A binder for this site on a DinB-like domain-containing protein from Bacillales faces mixed chemistry: loops present hydrophobic side chains beside exposed backbone groups, while neighbouring helices add histidines and charged residues. All structures and outcomes described here are computer predictions, with binding judged from a modelled interface and never measured.

Target sequence: MSESSLIAIYQNGLHKYSMEQLRSIPEPGVWSLGQMYDHVILTALDYLDQVENCSSANEEQSLGKTEAGEHILRQGGFPPIKIKLPNGPENSPSNTETKEELLRGFDLIIHRMEQWETKLDAINPNYKIQHGGFGWLNAREWFGLIDMHFRHHLRQKNELEQRL

Starting binder, 65 residues with three helices: MTEAERVAKELRERFSGDPKELLKIARYFDDGPDLGVQGDEEDIKKLLDNLVDAMYNYLAEQAKQ

This is the structural model for those sequences.
């Protein structure tokens, strides 16, 4: 396998940014690199939590994915759209994380992905957790969203880097 | 109906009465705060319209390729 994984691309960026660059908000309504990093880390950890919730389910779910969920999983990627949330603390990623804290977040993600990846085939595929937009997803489907979401934000990462 | 039309209808039906679920999904696509927006009923309607339009346009454009 190539050493240029999606997570490695994010990690390499962190080693290059200064703390000022990481926290710089380019203009109102645009995340800093630090906020974008916080968002992708928290989202990956949330997806891993849902993999874990699938693994500990005890009842099968016969319901499936929404039309949007079927498209996303078939394509293997998120649509390249941008949506702005209402302003508020629960809708804004942290802009106070250090590079060290963000790197530890990726270490945790890597550790948990390695543990769960070896277990996915043993998890009943009819054990599902509902995704609000994509419908009922099993452990393998939740796990697959991790790389899709990291790939989705590479465009944003590149745009923010060009503005440094 | 096209895939774009089915998805647009699905999103409107799913989220028109469920602002919490809409905010959870929109979070995954979040590109920064919308300054001055407080999340009232009108802001939630705009968020839903924006999500549906963006998804519709994406799927409709993809179908041309």
């Amino acid at each position: 396998m190539s050493e240029s994984s999606l997570i490695a691309i994010y990690q390499n960026g962190l080693h290059k940014y200064s703390m000022e660059q990481l926290r710089s908000i380019p203009e109102p309504g645009v995340w800093s690199l630090g906020q974008m990093y916080d968002h992708v880390i928290l989202t990956a950890l949330d997806y891993l939590d849902q993999v874990e919730n699938c693994s500990s389910a005890n009842e099968e779910q016969s319901l499936g994915k929404t039309e949007a969920g079927e498209h996303i999983l078939r394509q293997g990627g998120f649509p390249p759209i941008k949506i702005k949330l209402p302003n508020g603390p629960e809708n804004s990623p942290s802009n106070t994380e250090t590079k060290e804290e963000l790197l530890r977040g990726f270490d945790l993600i890597i550790h948990r992905m390695e543990q769960w990846e070896t277990k996915l085939d043993a998890i009943n595929p009819n054990y599902k957790i509902q995704h609000g937009g994509f419908g009922w997803l099993n452990a393998r489907e939740w796990f697959g969203l991790i790389d899709m979401h990291f790939r989705h934000h590479l465009r944003q990462k590149n745009e923010l880097e060009q503005r440094l | 109906m096209t895939e774009a039309e089915r998805v647009a209808k699905e999103l409107r039906e799913r989220f028109s009465g469920d602002p919490k679920e809409l905010l959870k999904i929109a979070r995954y696509f979040d590109d920064g705060p919308d300054l001055g927006v407080q999340g009232d009923e009108e802001d939630i309607k705009k968020l839903l319209d924006n999500l549906v339009d963006a998804m519709y346009n994406y799927l409709a454009e993809q179908a041309k390729q």

Each mutant is made from, and compared with, the best design so far, called the template.

The first mutant, p.Phe29Gln, replaces a ring in helix 2 that rests against the target's Phe78, Pro79 and Ile83. It ranks far worse. No reliable bound arrangement emerges, probably because a polar amide cannot substitute for the ring in this hydrophobic cluster.

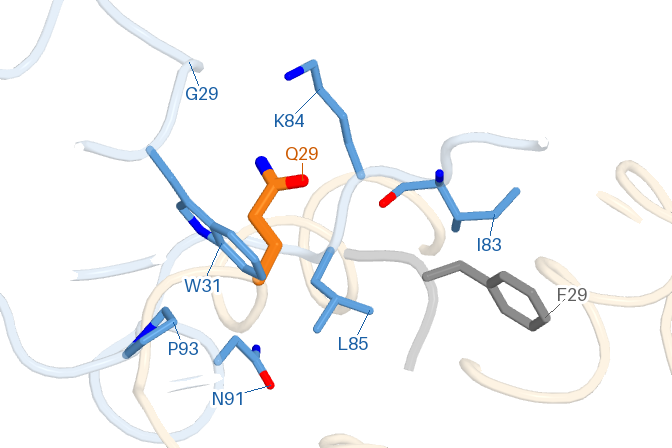
p.Phe29Gln overlaid on the template's pose, with the old side chain gray, the new one orange and target residues, including Trp31, Ile83 and Leu85, blue. In every panel, a dashed line is a polar contact in that particular model; a bond that most other predictions lack is treated as absent in the text.

In the binder's loop after helix 2, p.Asp30Ala trims an aspartate lying against target Trp31 and Leu85. The mutant ranks better and becomes the template. Alanine keeps both contacts, and binder Asp31 gains a salt bridge to target Lys84. Removing a charge from between nonpolar groups likely lowers the cost of shedding water.

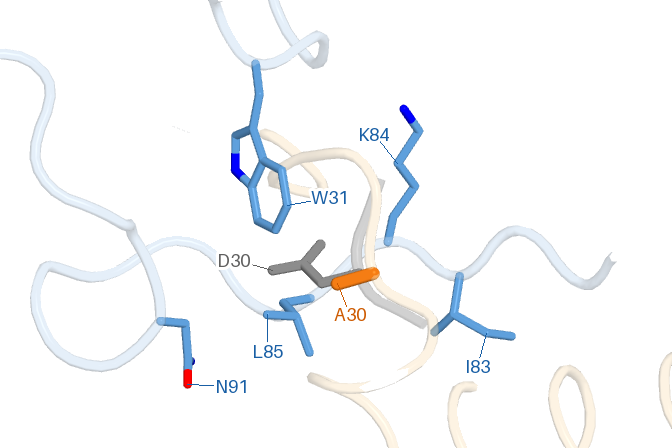
p.Asp30Ala beside target Trp31 and Leu85.

Binder Leu59, in helix 3, touches target His71. The replacement p.Leu59His is predicted to be harmful. Histidine still meets His71, but binder Gln62 loses its hydrogen bond to that residue, which may account for the decline.

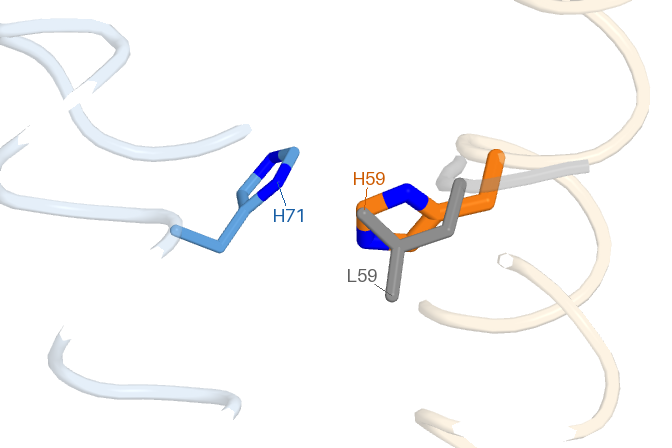
p.Leu59His next to target His71.

Next, p.Ile25Phe + p.Pro33Val alters a helix 2 isoleucine touching target His131 and Gly132, and a loop proline touching target Gly29. The result is a far poorer predicted binder, which cannot be placed confidently on the target. Added bulk or a loosened loop could be responsible; this pair cannot distinguish them.

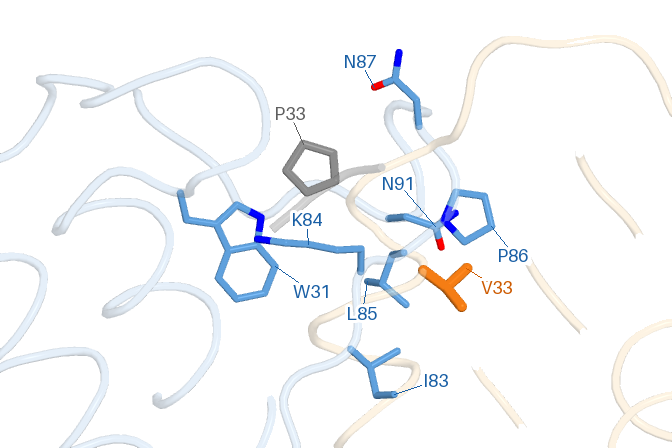
p.Pro33Val overlaid on the template's pose, near target Trp31, Leu85 and Asn87.

With p.Leu59Asn, the leucine against target His71 becomes a small amide. This ranks worse. Asparagine hydrogen-bonds to His71, yet binder Gln62 again loses its own bond there. Both polar replacements may disturb an arrangement that leucine supports simply by packing.

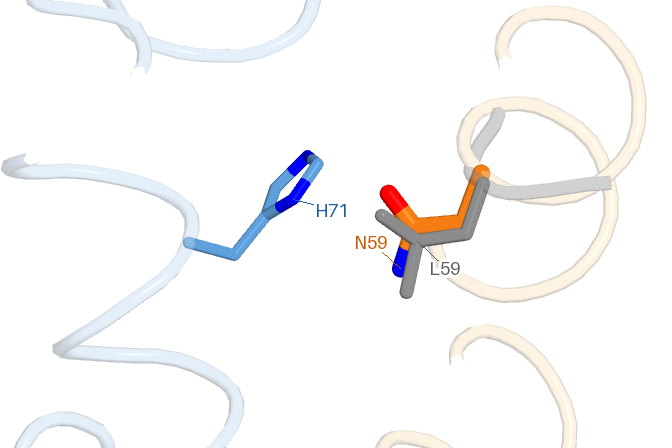
p.Leu59Asn next to target His71.

The replacement p.Leu51Phe enlarges a helix 3 residue that contacts target Ile83. It is predicted to be harmless, and the template stays unchanged. The ring also reaches target Ile81, but binder Phe29 loses a backbone hydrogen bond to target Ile83, so gain and loss may cancel.

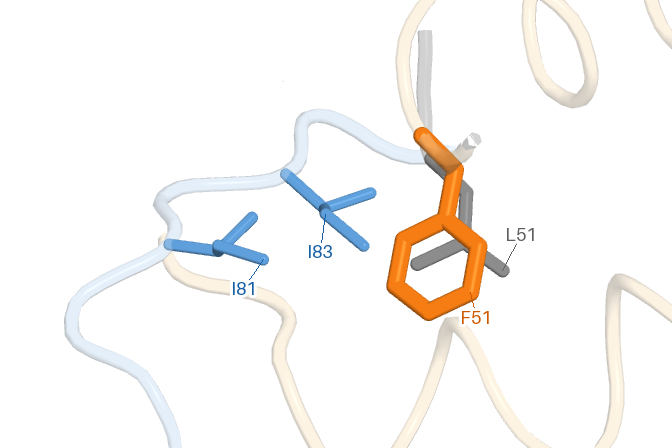
p.Leu51Phe with target Ile81 and Ile83.

Binder Gly32 forms a backbone hydrogen bond with target Leu85, and p.Gly32Asn gives this loop position a side chain. The mutant ranks far worse, with no dependable model of the complex. Glycine probably permits a close approach or backbone bend that larger residues find difficult.

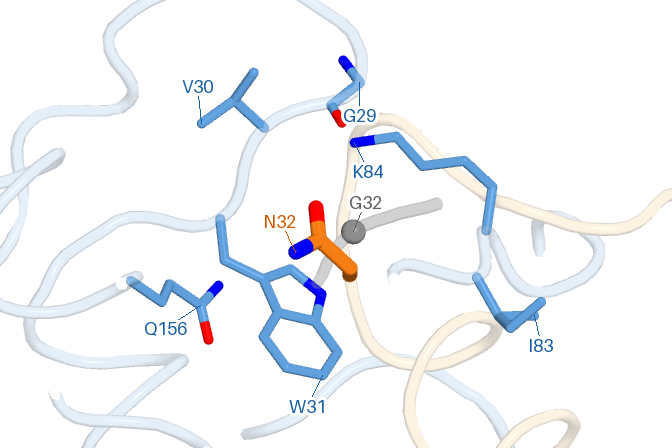
p.Gly32Asn overlaid on the template's pose, near target Gly29, Val30 and Trp31.

In p.Leu23Tyr + p.Tyr58Leu, the old leucine of helix 2 touches target Pro86, and the old tyrosine of helix 3 lies on target Pro79 and Pro80. The combination is predicted to be very harmful and leaves the binder's placement uncertain. Aromatic rings often stack well on proline, so losing one may matter, as may crowding at binder position 23.

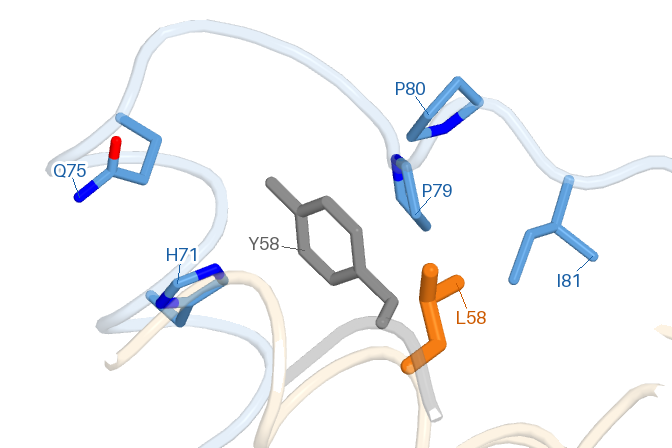
p.Tyr58Leu with target His71, Pro79 and Pro80.

The replacement p.Tyr28Ser removes a helix 2 side chain that contacts target Thr43, Tyr47 and His131 and hydrogen-bonds to target Asp46. It ranks about the same and is not kept. Serine bonds to target Tyr47, while its backbone reaches target His153 as well as His149. Tyrosine apparently contributes little net benefit despite its contacts.

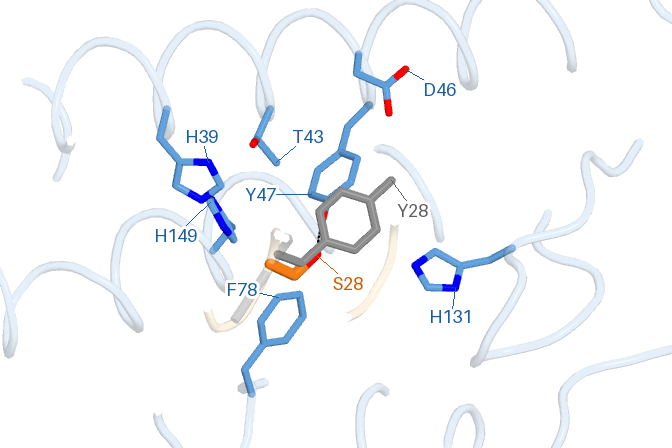
p.Tyr28Ser among target Thr43, Asp46, Tyr47 and His149.

In helix 1, p.Phe15Tyr adds a hydroxyl to a ring lying over target Gly132 and Gly133. This is a poorer predicted binder. Tyrosine hydrogen-bonds to the backbone of both glycines, but binder Arg14 loses contact with target Thr66, and binder Ile25 shifts from target His131 and Gly132 to Phe134. The new bonds may not repay that disturbance.

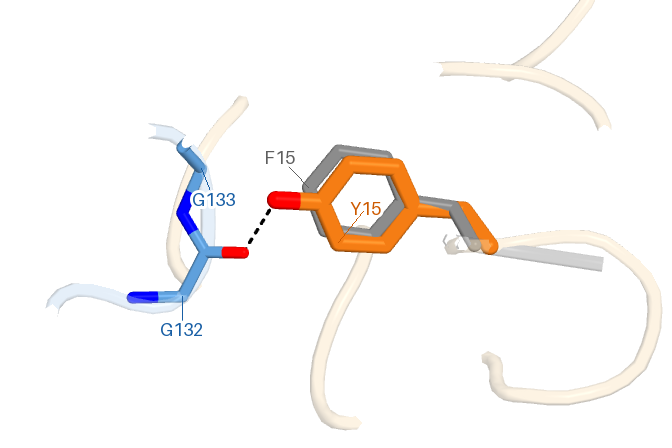
p.Phe15Tyr over target Gly132 and Gly133.

The mutant p.Tyr28Ile puts a branched hydrocarbon in place of the tyrosine that meets target Thr43, Asp46, Tyr47 and His131. It ranks far better and is carried forward. Isoleucine nestles against target Phe78, Phe134 and His149, with backbone hydrogen bonds to His149 and His153. Since serine makes those bonds without improving the rank, the hydrophobic fit is the likelier cause.

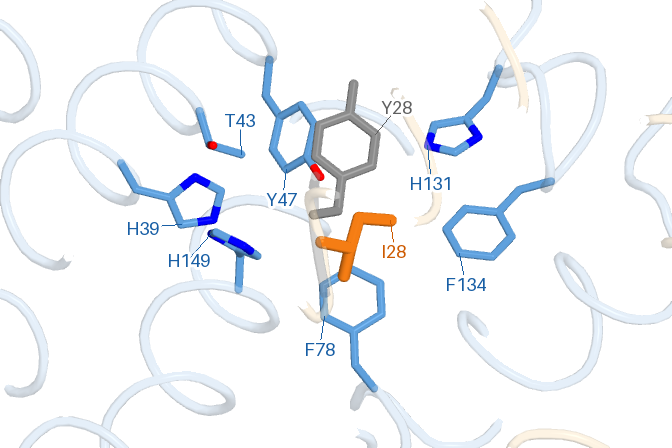
p.Tyr28Ile among target Phe78, Phe134 and His149.

Binder Met55, in helix 3, touches target Pro79. The replacement p.Met55Tyr is predicted to be harmless but brings no gain, so methionine stays. Tyrosine adds contacts with target Ala68 and Ile81 and bonds to target His71. Binder Glu3 and Glu10 lose hydrogen bonds to target His71 and Ala68, respectively, perhaps offsetting this.

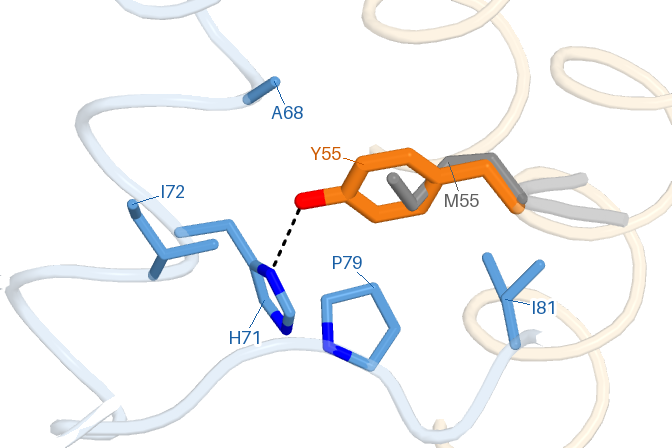
p.Met55Tyr with target Ala68, His71, Pro79 and Ile81.

With p.Ala30Phe, a large ring replaces the methyl group against target Trp31 and Leu85. The mutant ranks far worse. Both contacts survive, but binder Arg27, Ile28 and Asp31 lose hydrogen bonds to target Asn91, His149 and Trp31, respectively. The ring seems to push its neighbours out of position.

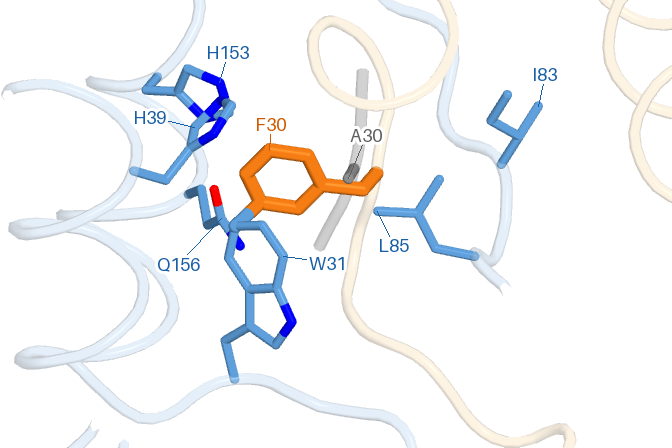
p.Ala30Phe beside target Trp31 and Leu85.

The pair p.Arg14Ser + p.Leu35Thr shortens a helix 1 arginine that touches target Thr66 and bonds to the backbone of Gly132, and a loop leucine on target Pro28 and Gly29. It ranks level with the template, which is retained. Serine finds no lasting partner and threonine only grazes the target, suggesting that neither original side chain is essential.

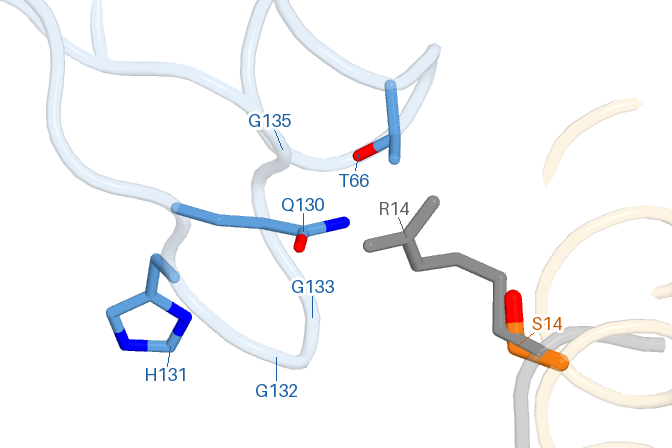
p.Arg14Ser near target Thr66 and Gly132.

In p.Ile25Phe + p.Met55Trp, aromatic residues replace an isoleucine now touching target Gly133 and Phe134 and the methionine on target Pro79. This better predicted binder becomes the template. Phenylalanine adds target His131, while tryptophan spans target Ala68, Ile72, Pro79, Ile81 and Phe134. Fuller coverage of nonpolar surface probably helps, although neither replacement can be credited alone.

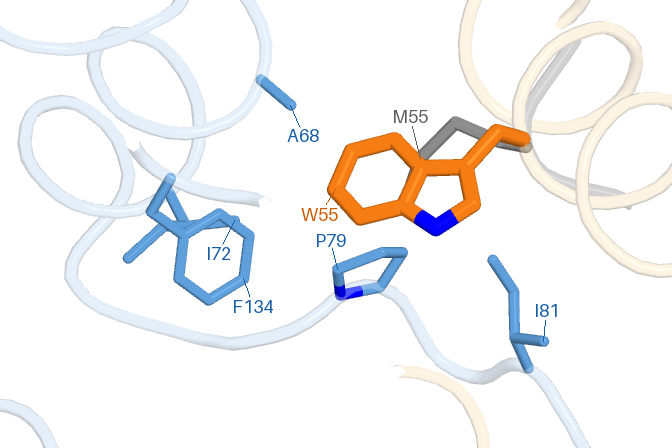
p.Met55Trp among target Ala68, Ile72, Pro79, Ile81 and Phe134.

Binder Val7, in helix 1, sits against target Glu67 and Ala68, and p.Val7Lys introduces a positive charge there. It is predicted to be harmful. Lysine touches Glu67 without a salt bridge and leaves Ala68, while binder Glu3 loses its links to target His71 and Arg74. Compact valine may seat this helix better.

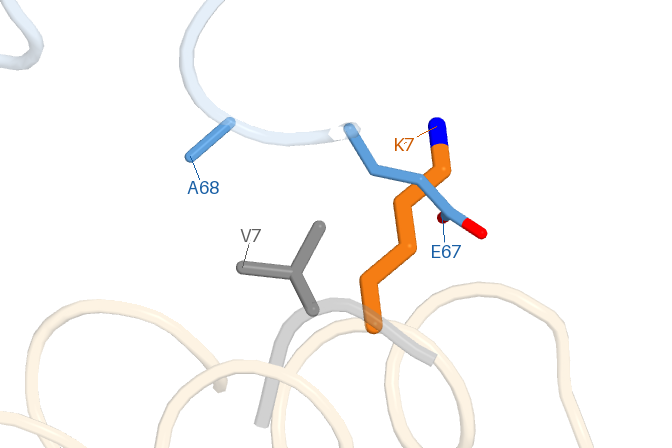
p.Val7Lys with target Glu67 and Ala68.

On its own, p.Pro33Val replaces the loop proline resting on target Gly29. The mutant ranks far worse and has no trustworthy bound position. Proline's restricted backbone likely holds the loop in shape. This replacement could therefore explain the poor rank of its earlier pairing with p.Ile25Phe.

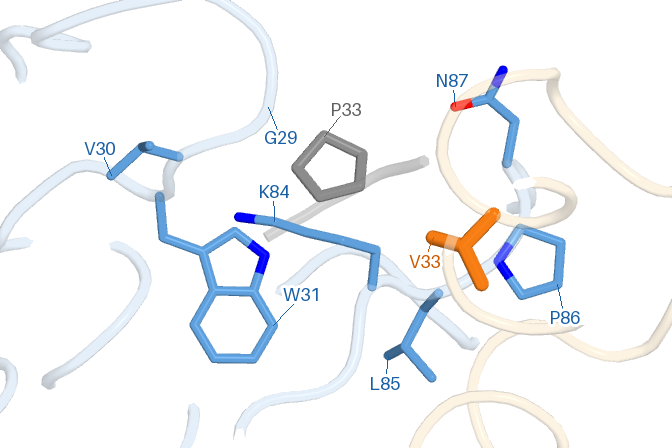
p.Pro33Val overlaid on the template's pose, near target Gly29, Val30 and Asn87.

The mutant p.Ala26Gln + p.Ala30Glu lengthens a helix 2 alanine that brushes target Ile83 and Leu85, and the loop alanine on target Trp31 and Leu85. It is a far poorer predicted binder. Glutamine bonds to the backbone of Ile83, but glutamate loses Leu85, and binder Arg27 parts from target Leu85, Glu90 and Asn91. Bulk and charge at position 30 are plausible causes, though glutamine may contribute.

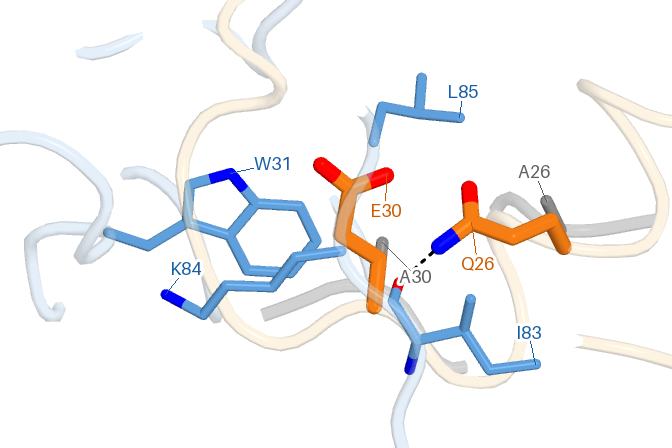
p.Ala26Gln + p.Ala30Glu with target Trp31, Ile83 and Leu85.

With p.Gly32Asp, a carboxylate appears on the residue whose backbone bonds to target Leu85. This ranks worse. Aspartate contacts target Gly29 and Val30 instead, and binder Asp31 loses its backbone bond to target Trp31 and its salt bridge to target Lys84. As with asparagine, a side chain here probably distorts the loop.

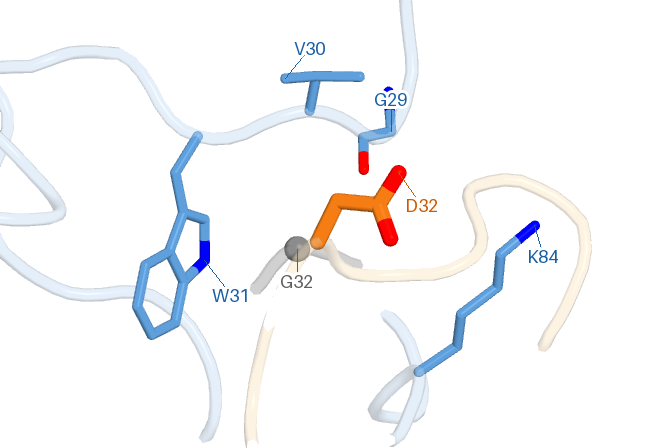
p.Gly32Asp near target Gly29, Val30, Trp31 and Lys84.

The best design overall carries p.Ile25Phe + p.Tyr28Ile + p.Asp30Ala + p.Met55Trp. It ranks far better than the start, and its interface is predicted with confidence.

Final sequence: MTEAERVAKELRERFSGDPKELLKFARIFADGPDLGVQGDEEDIKKLLDNLVDAWYNYLAEQAKQ

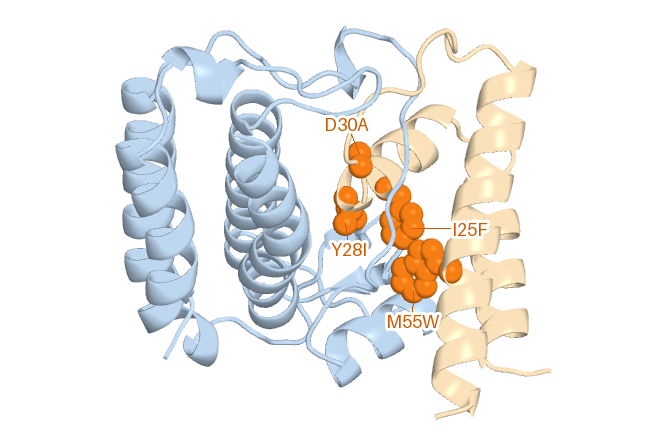
The final complex, with the target pale blue, the binder pale orange and side chains that differ from the start as orange spheres.

The predictions favor a binder with a fitted hydrophobic centre. Binder Ile28 and Phe29 carry this part of the interface, around target Phe78, Pro79 and Ile83. Binder Phe25 and Trp55, supported as a pair, extend it toward target His131, Phe134 and Ile72. Around them, nonpolar Val7, Phe15 and Leu59 on the binder are preferred to the more polar alternatives tried, whereas positions 14, 35 and 51 tolerate some change.

The binder's loop pairs its backbone with target Trp31, Ile83, Leu85 and Asn87, and it fares best with small, uncharged alanine at position 30, glycine at 32 and proline at 33. The predictions argue against crowding or loosening this loop, against making position 29 polar, and against adding hydrogen bonds that cost neighbouring residues their contacts.